A methionine sits among the leucines, glycines and glutamines of a mostly helical site on the target, an RNA polymerase sigma factor from Lactobacillaceae (possibly one domain of it). The binder is a 73-residue minibinder with four helices. Every structure and effect described here comes from a computed assessment of the interface, not from measurement.

Target sequence: MNEGSLITQAQAGDGEALGQLLQARQDKLYRTAFLYVHNQTDALDVIQETALQAMLSIKKLRQPEFFDTWLIRILINSAYRLLRHQKNTELADMHQGTTAARPELHWDLLQDLNKLPPKLRDVLILYYFNDLSLQEVAQVLHIPTGTVKSRIARGLQRMREEGDVIHEYRFSQNH

Starting binder sequence: MEEEKREAFRRLREPGGGSYQAVMRFLISPLGEPASPEERREAERKVRRLMEAFERAEDLEEFLREARRVLRE

Structure prediction before any mutation:
Amino acid sequence: MNEGSLITQAQAGDGEALGQLLQARQDKLYRTAFLYVHNQTDALDVIQETALQAMLSIKKLRQPEFFDTWLIRILINSAYRLLRHQKNTELADMHQGTTAARPELHWDLLQDLNKLPPKLRDVLILYYFNDLSLQEVAQVLHIPTGTVKSRIARGLQRMREEGDVIHEYRFSQNH
Amino acid sequence: MEEEKREAFRRLREPGGGSYQAVMRFLISPLGEPASPEERREAERKVRRLMEAFERAEDLEEFLREARRVLRE
Repeated sequence: MNEGSLITQAQAGDGEALGQLLQARQDKLYRTAFLYVHNQTDALDVIQETALQAMLSIKKLRQPEFFDTWLIRILINSAYRLLRHQKNTELADMHQGTTAARPELHWDLLQDLNKLPPKLRDVLILYYFNDLSLQEVAQVLHIPTGTVKSRIARGLQRMREEGDVIHEYRFSQNH
Repeated sequence: MEEEKREAFRRLREPGGGSYQAVMRFLISPLGEPASPEERREAERKVRRLMEAFERAEDLEEFLREARRVLRE
């Protein structure tokens, strides 16, 4: 069964079709959410909200070929909504959600990504960790492809200056 | 805004809509299939609870609260 047919069925109200589409993307959704919120509990919350918004909104998707970029945009919005909520309680509750993590990435890398401005962080996450083309990243973020390219370059430069790996690299370069 | 969300939620449950059991299975096991028969039985029980909560809830926020409770067990 091709995905175009499943997307059309989901738009017609078929929750089984929507469920199959979400299951096919479960690893990508989890990894992306985790890159933004840094713990399993919050990442699952983001995925839940993403799935529920997809249930409510899939009829508004005009062209099935945009399903993936449409879905990941919902996920990013949900992640930032959760982060904004947490900002009001960050000092009190910041570490409570990190004990159950199953990160595929080193904690230092995640912290360095979080130090980036959102504009730079988003392009790195989408391009390097979601395997999106430059054009797909541009579509998700509603920015020109040239802007995606420049933000990737700037994001990589900032990562080289901020992380432990980047610190070691810069030190060795000076010698 | 809140009335819009209630109306959208009611439309999911209108006649002619499909089952959302697969979405509930995704919510319970978003990282893949349960590894053991015991975990599978527990996941199936939670899926049934989510389906019942979906049918009983008056709005999306109520369903979300019950879903989060089930997911934390």

Each candidate is compared with its parent, the best design up to that point.

What does S19A, in the binder's helix 2, do to the starting design?

Prediction: The effect is strongly negative. In the parent, binder Ser19 forms a backbone-to-backbone hydrogen bond with target Glu16, whereas the candidate cannot be placed reliably. Alanine keeps those backbone atoms, so the missing hydroxyl may be what matters.

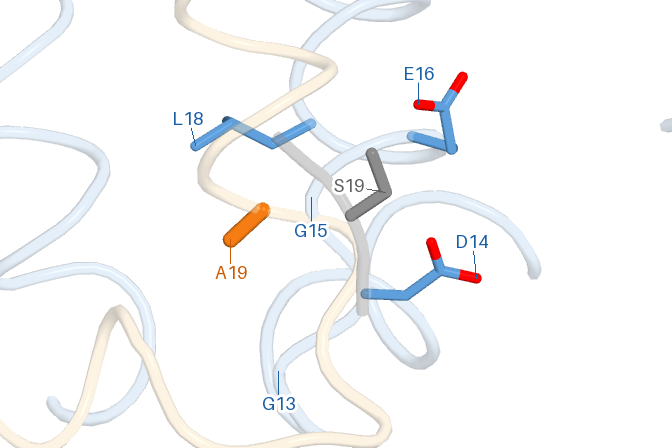
S19A on the parent's pose, with the old side chain gray, the new one orange and target residues, including Gly13, Gly15 and Glu16, blue. Throughout, dashed lines are the polar contacts of just the one model drawn; the description keeps to bonds found in a majority of the models.

How does G18S, one position earlier, fare?

Prediction: It has a large negative effect. The backbone of binder Gly18 hydrogen-bonds to that of target Gly13, in a loop. With serine the binding mode becomes uncertain, perhaps because so close an approach leaves little room for a side chain.

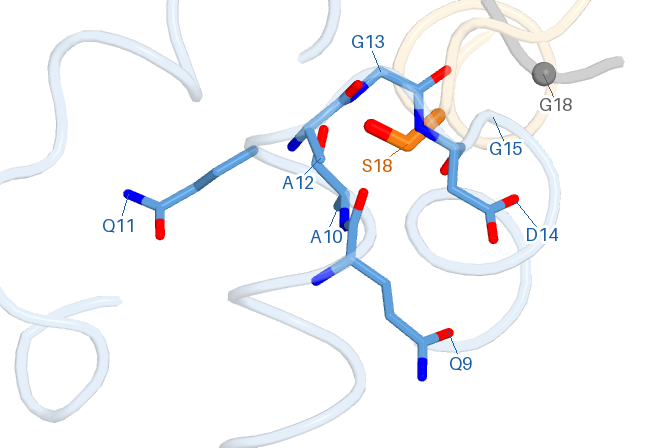
G18S on the parent's pose, beside target Ala12, Gly13 and Asp14.

What follows from pairing L12I in helix 1 with R25L in helix 2?

Prediction: Together they are strongly negative. Binder Leu12 rests against target Met55 and Leu56, while binder Arg25 has no lasting partner on the target. No dependable complex emerges, and this candidate cannot separate the two changes.

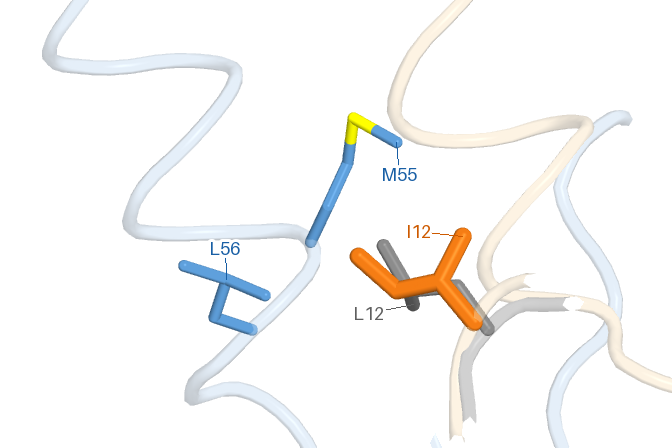
L12I on the parent's pose, with target Met55 and Leu56.

And R25L by itself?

Prediction: Again the effect is strongly negative, and the binder's placement is unclear. Contacts do not explain it, though an exposed leucine might suit the fold less than arginine. Since R25L suffices for a large loss, L12I remains unjudged.

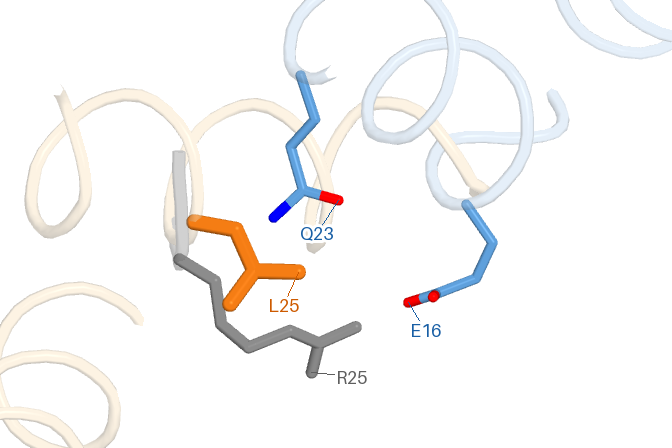
R25L on the parent's pose, with target Glu16 and Gln23.

What is the effect of F26M in helix 2?

Prediction: Negative, by a wide margin. The ring of binder Phe26 lies among target Leu22, Gln23, Gln26, Ile47 and Ala51. The candidate has no settled position, and slim, flexible methionine probably fills this pocket less well.

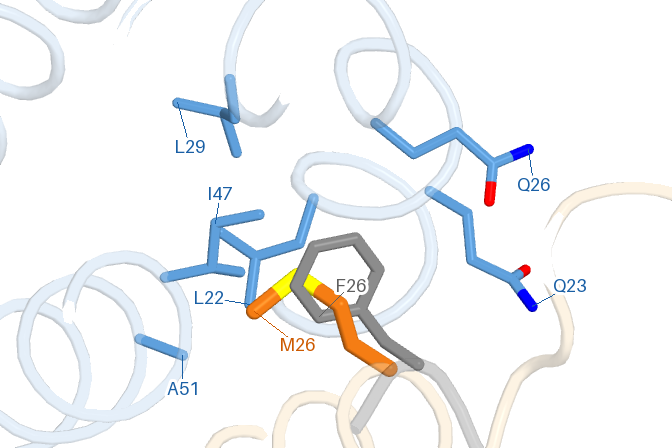
F26M on the parent's pose, among target Leu22, Gln23, Ile47 and Ala51.

How does L31M, in the loop after helix 2, compare?

Prediction: The change is strongly negative. Binder Leu31 leans on target Tyr30, and with methionine the complex is poorly defined. A branched, less mobile side chain may sit better against that ring.

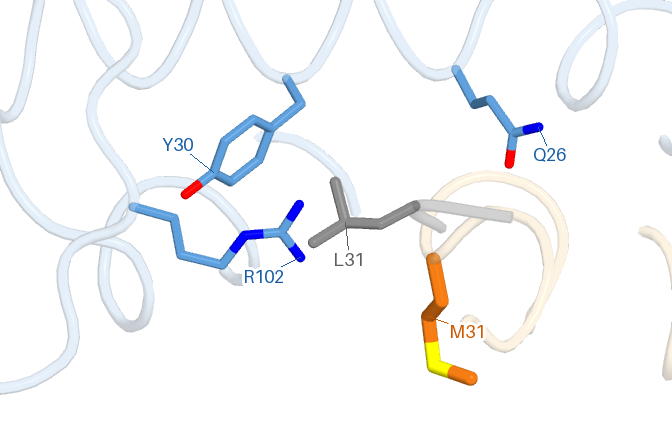
L31M on the parent's pose, near target Gln26, Tyr30 and Arg102.

What happens with F9I in helix 1?

Prediction: A large negative effect follows. Binder Phe9 only grazes target Leu56, which hardly explains why the candidate lacks a trustworthy placement. The ring may help hold the binder's own helices together.

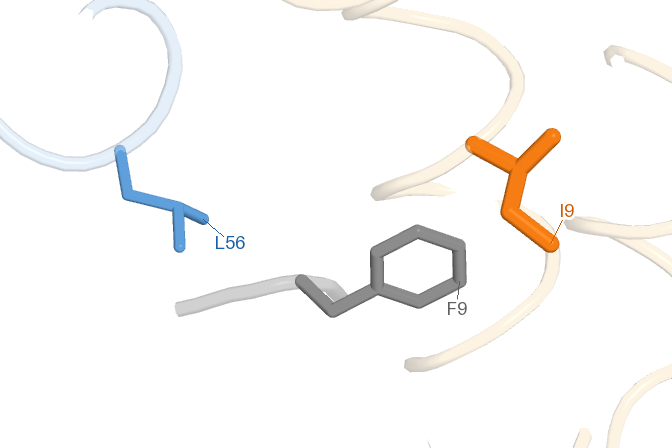
F9I on the parent's pose, next to target Leu56.

What do A22Q and V23I, neighbours in helix 2, do together?

Prediction: Their joint effect is strongly negative. Binder Ala22 meets target Glu16, and binder Val23 meets target Leu18 and Met55. Both replacements are larger, so crowding could explain the uncertain complex, but neither can be singled out.

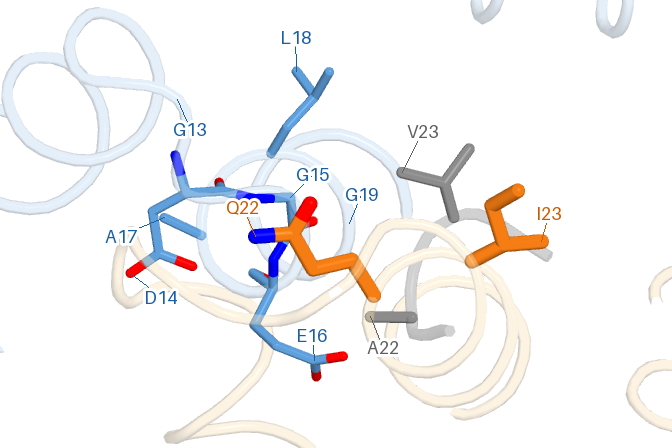
A22Q and V23I on the parent's pose, with target Gly15, Glu16, Leu18 and Gly19.

What does P15S, in helix 1, bring?

Prediction: The effect is positive, and this candidate becomes the parent. Binder Pro15 has no persistent contact, whereas serine brushes target Gly13 and Lys59. The bond between binder Gly18 and target Gly13 disappears. Such light new contacts suggest that the benefit comes from freeing the backbone of proline's constraint.

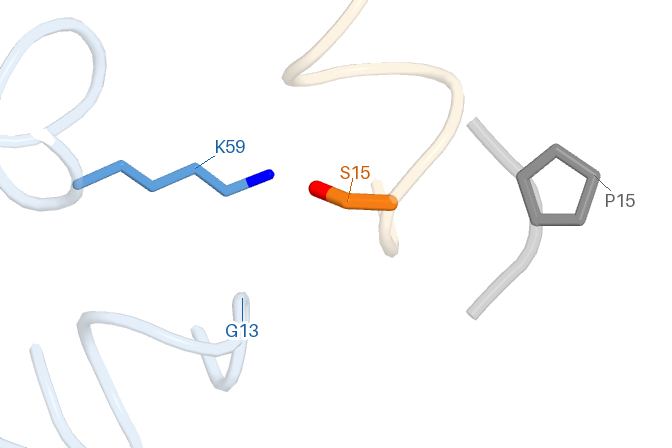
P15S with the old binder laid onto the new pose, near target Gly13 and Lys59.

With Ser15 in the binder, how does V23Q fare?

Prediction: It comes out negative. Valine covers target Leu18 and Met55, and with glutamine the binder's position is in doubt. A longer, polar side chain is probably a poor match for that nonpolar patch.

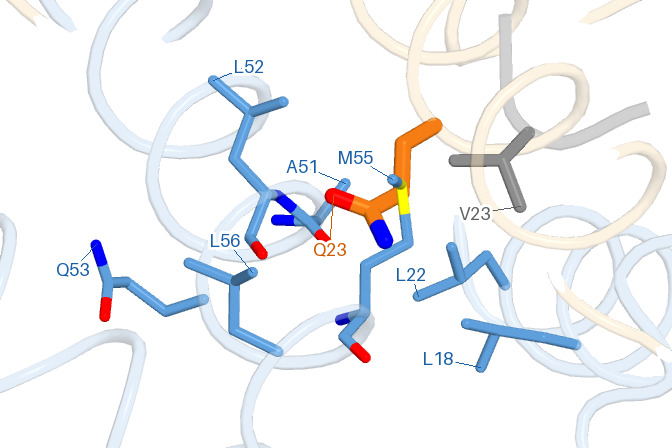
V23Q on the parent's pose, with target Leu18, Leu22, Ala51 and Met55.

What does S19A do in this parent?

Prediction: The effect is strongly negative here too. Besides its backbone bond to target Glu16, binder Ser19 now hydrogen-bonds to the backbones of target Gly13 and Gly15. Alanine has no hydroxyl to offer these glycines, a likely reason that no convincing complex forms.

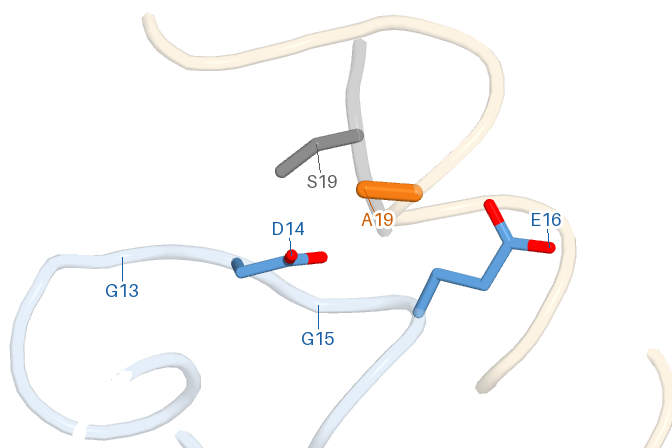
S19A beside target Gly13, Asp14, Gly15 and Glu16.

What comes of combining F26W and I28V, both in helix 2?

Prediction: The effect is strongly positive, and both changes pass into the new parent. Binder Trp26 keeps phenylalanine's contacts with target Leu22, Gln23, Ile47 and Ala51, and trades target Gln26 for Leu29. Elsewhere, binder Ser19, Tyr20 and Met24 gain contacts with target Gly15, Gly13 and Met55, respectively. Binder position 28 has no regular contact as isoleucine or valine. A larger ring filling the pocket is the plausible explanation, although neither change is tested alone.

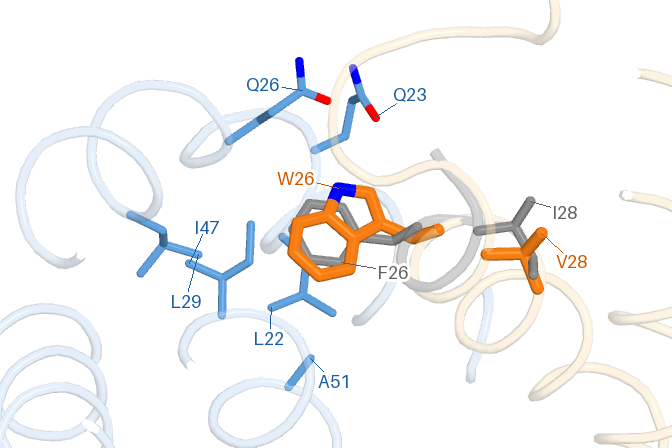
F26W and I28V, with target Leu22, Gln23, Gln26, Leu29, Ile47 and Ala51.

How does L27A, in helix 2, affect this parent?

Prediction: Its effect is negative. Alanine preserves the backbone hydrogen bond to target Gln48 but gives up leucine's packing against target Gln48 and Leu52, and binder Ser19 loses its packing against target Gly15. Gains elsewhere, including a hydrogen bond from binder Trp26 to target Gln23, apparently do not compensate in this setting.

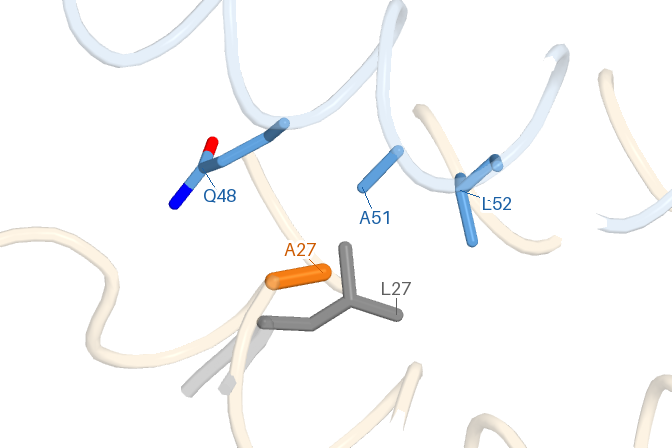
L27A facing target Gln48, Ala51 and Leu52.

What about M24E in helix 2 together with L60K in helix 4?

Prediction: The pair has a large negative effect. Binder Met24 lies against target Met55, which glutamate scarcely reaches. The new lysine retains leucine's contact with target Leu56 but comes close to the target's own Lys60. Lost nonpolar packing and repulsion between like charges could each contribute.

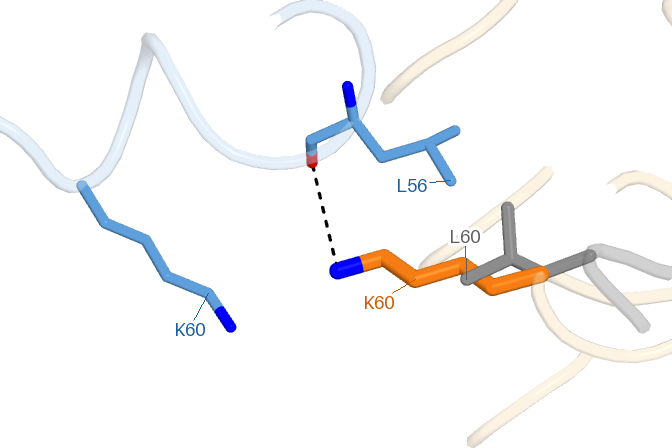
L60K with target Leu56 and Lys60.

What results from L71N in helix 4?

Prediction: A strongly negative effect. Asparagine touches target Gln48 as leucine does, yet binder Leu27 loses its backbone hydrogen bond to that glutamine. Binder Pro30 shifts from target Ile47 to Gln26 and Leu44, and binder Leu64 leaves target Leu56. The nonpolar leucine may therefore help seat the wider interface.

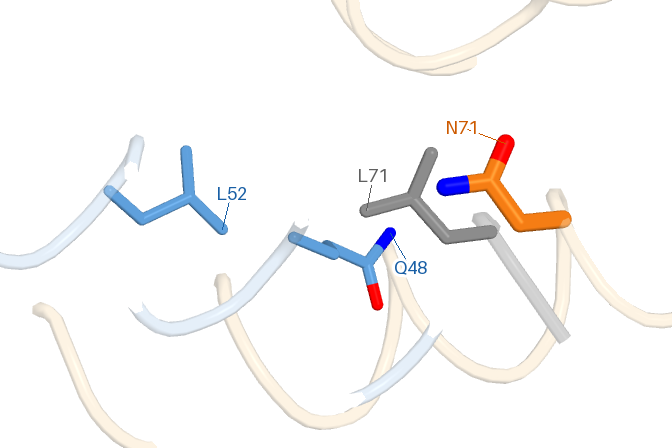
L71N beside target Gln48 and Leu52.

How does L60E, in helix 4, compare with the parent?

Prediction: The change is positive and is carried forward. Glutamate maintains the contact with target Leu56. Binder Phe9 now packs there too, binder Leu27 reaches target Ala51, and binder Trp26 hydrogen-bonds to target Gln23. A negative charge may suit the neighbourhood of target Lys60, consistent with the lysine candidate, although no salt bridge appears at this position.

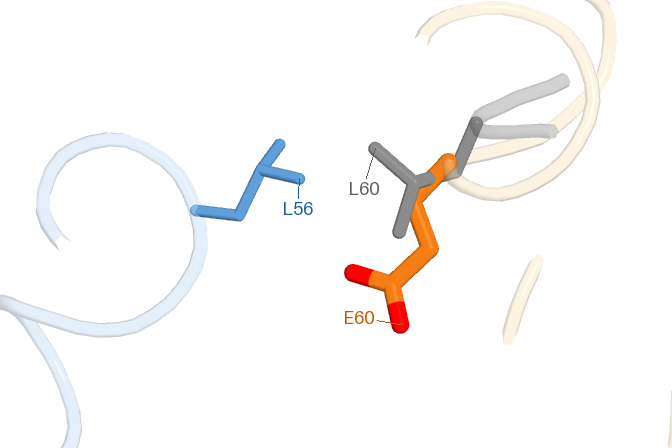
L60E next to target Leu56.

With Glu60 in the binder, what does L27A do?

Prediction: The effect is about neutral, and the parent is retained. Alanine again keeps the backbone bond to target Gln48 while shedding the packing against target Gln48, Ala51 and Leu52, and binder Ala67 also loses target Leu52. Binder Val23 picks up target Ala51 and Met55, and binder Trp26 picks up target Gln26. These neighbours may compensate, but the contacts do not settle why the same change is costly in the earlier parent.

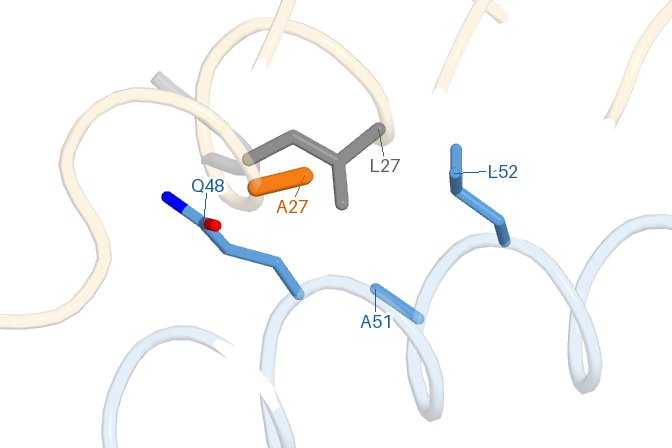
L27A with target Gln48, Ala51 and Leu52.

The best design overall carries P15S, F26W, I28V and L60E. Its interface is modelled with confidence and is predicted to be far better than the starting one.

Final binder sequence: MEEEKREAFRRLRESGGGSYQAVMRWLVSPLGEPASPEERREAERKVRRLMEAFERAEDEEEFLREARRVLRE

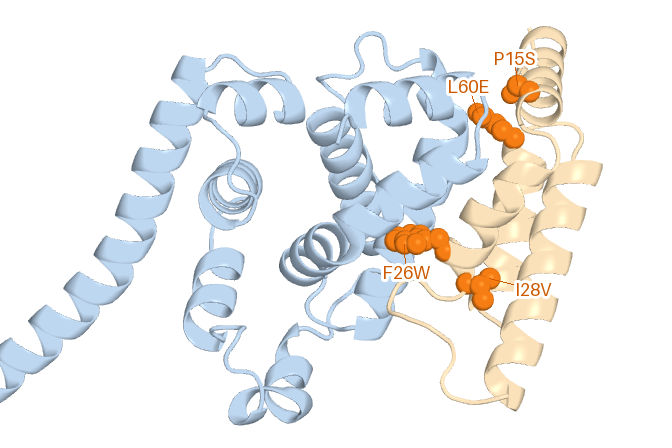
The final complex, with the target pale blue, the binder pale orange and the side chains that differ from the start as orange spheres.

Against this target, the predictions favor an interface carried by binder helix 2. Position 26 takes a large aromatic ring, best seen as tryptophan alongside Val28, in the pocket lined by target Leu22, Leu29, Ile47 and Ala51. Near target Gly13 and Gly15, the binder does best with Gly18, the hydroxyl of Ser19 and serine in place of Pro15. Nonpolar binder residues cover the helical surface: Val23 on target Leu18, Met24 on target Met55, Leu31 on target Tyr30 and Leu71 on target Gln48. Glutamate is preferred at binder position 60, while the value of Leu27 depends on the parent.

The predictions disfavor methionine at binder positions 26 and 31, polar amides at 23 and 71, and the combination of Glu24 with Lys60. They also caution against treating binder Phe9 and Arg25 as free to change merely because they make little or no contact with the target.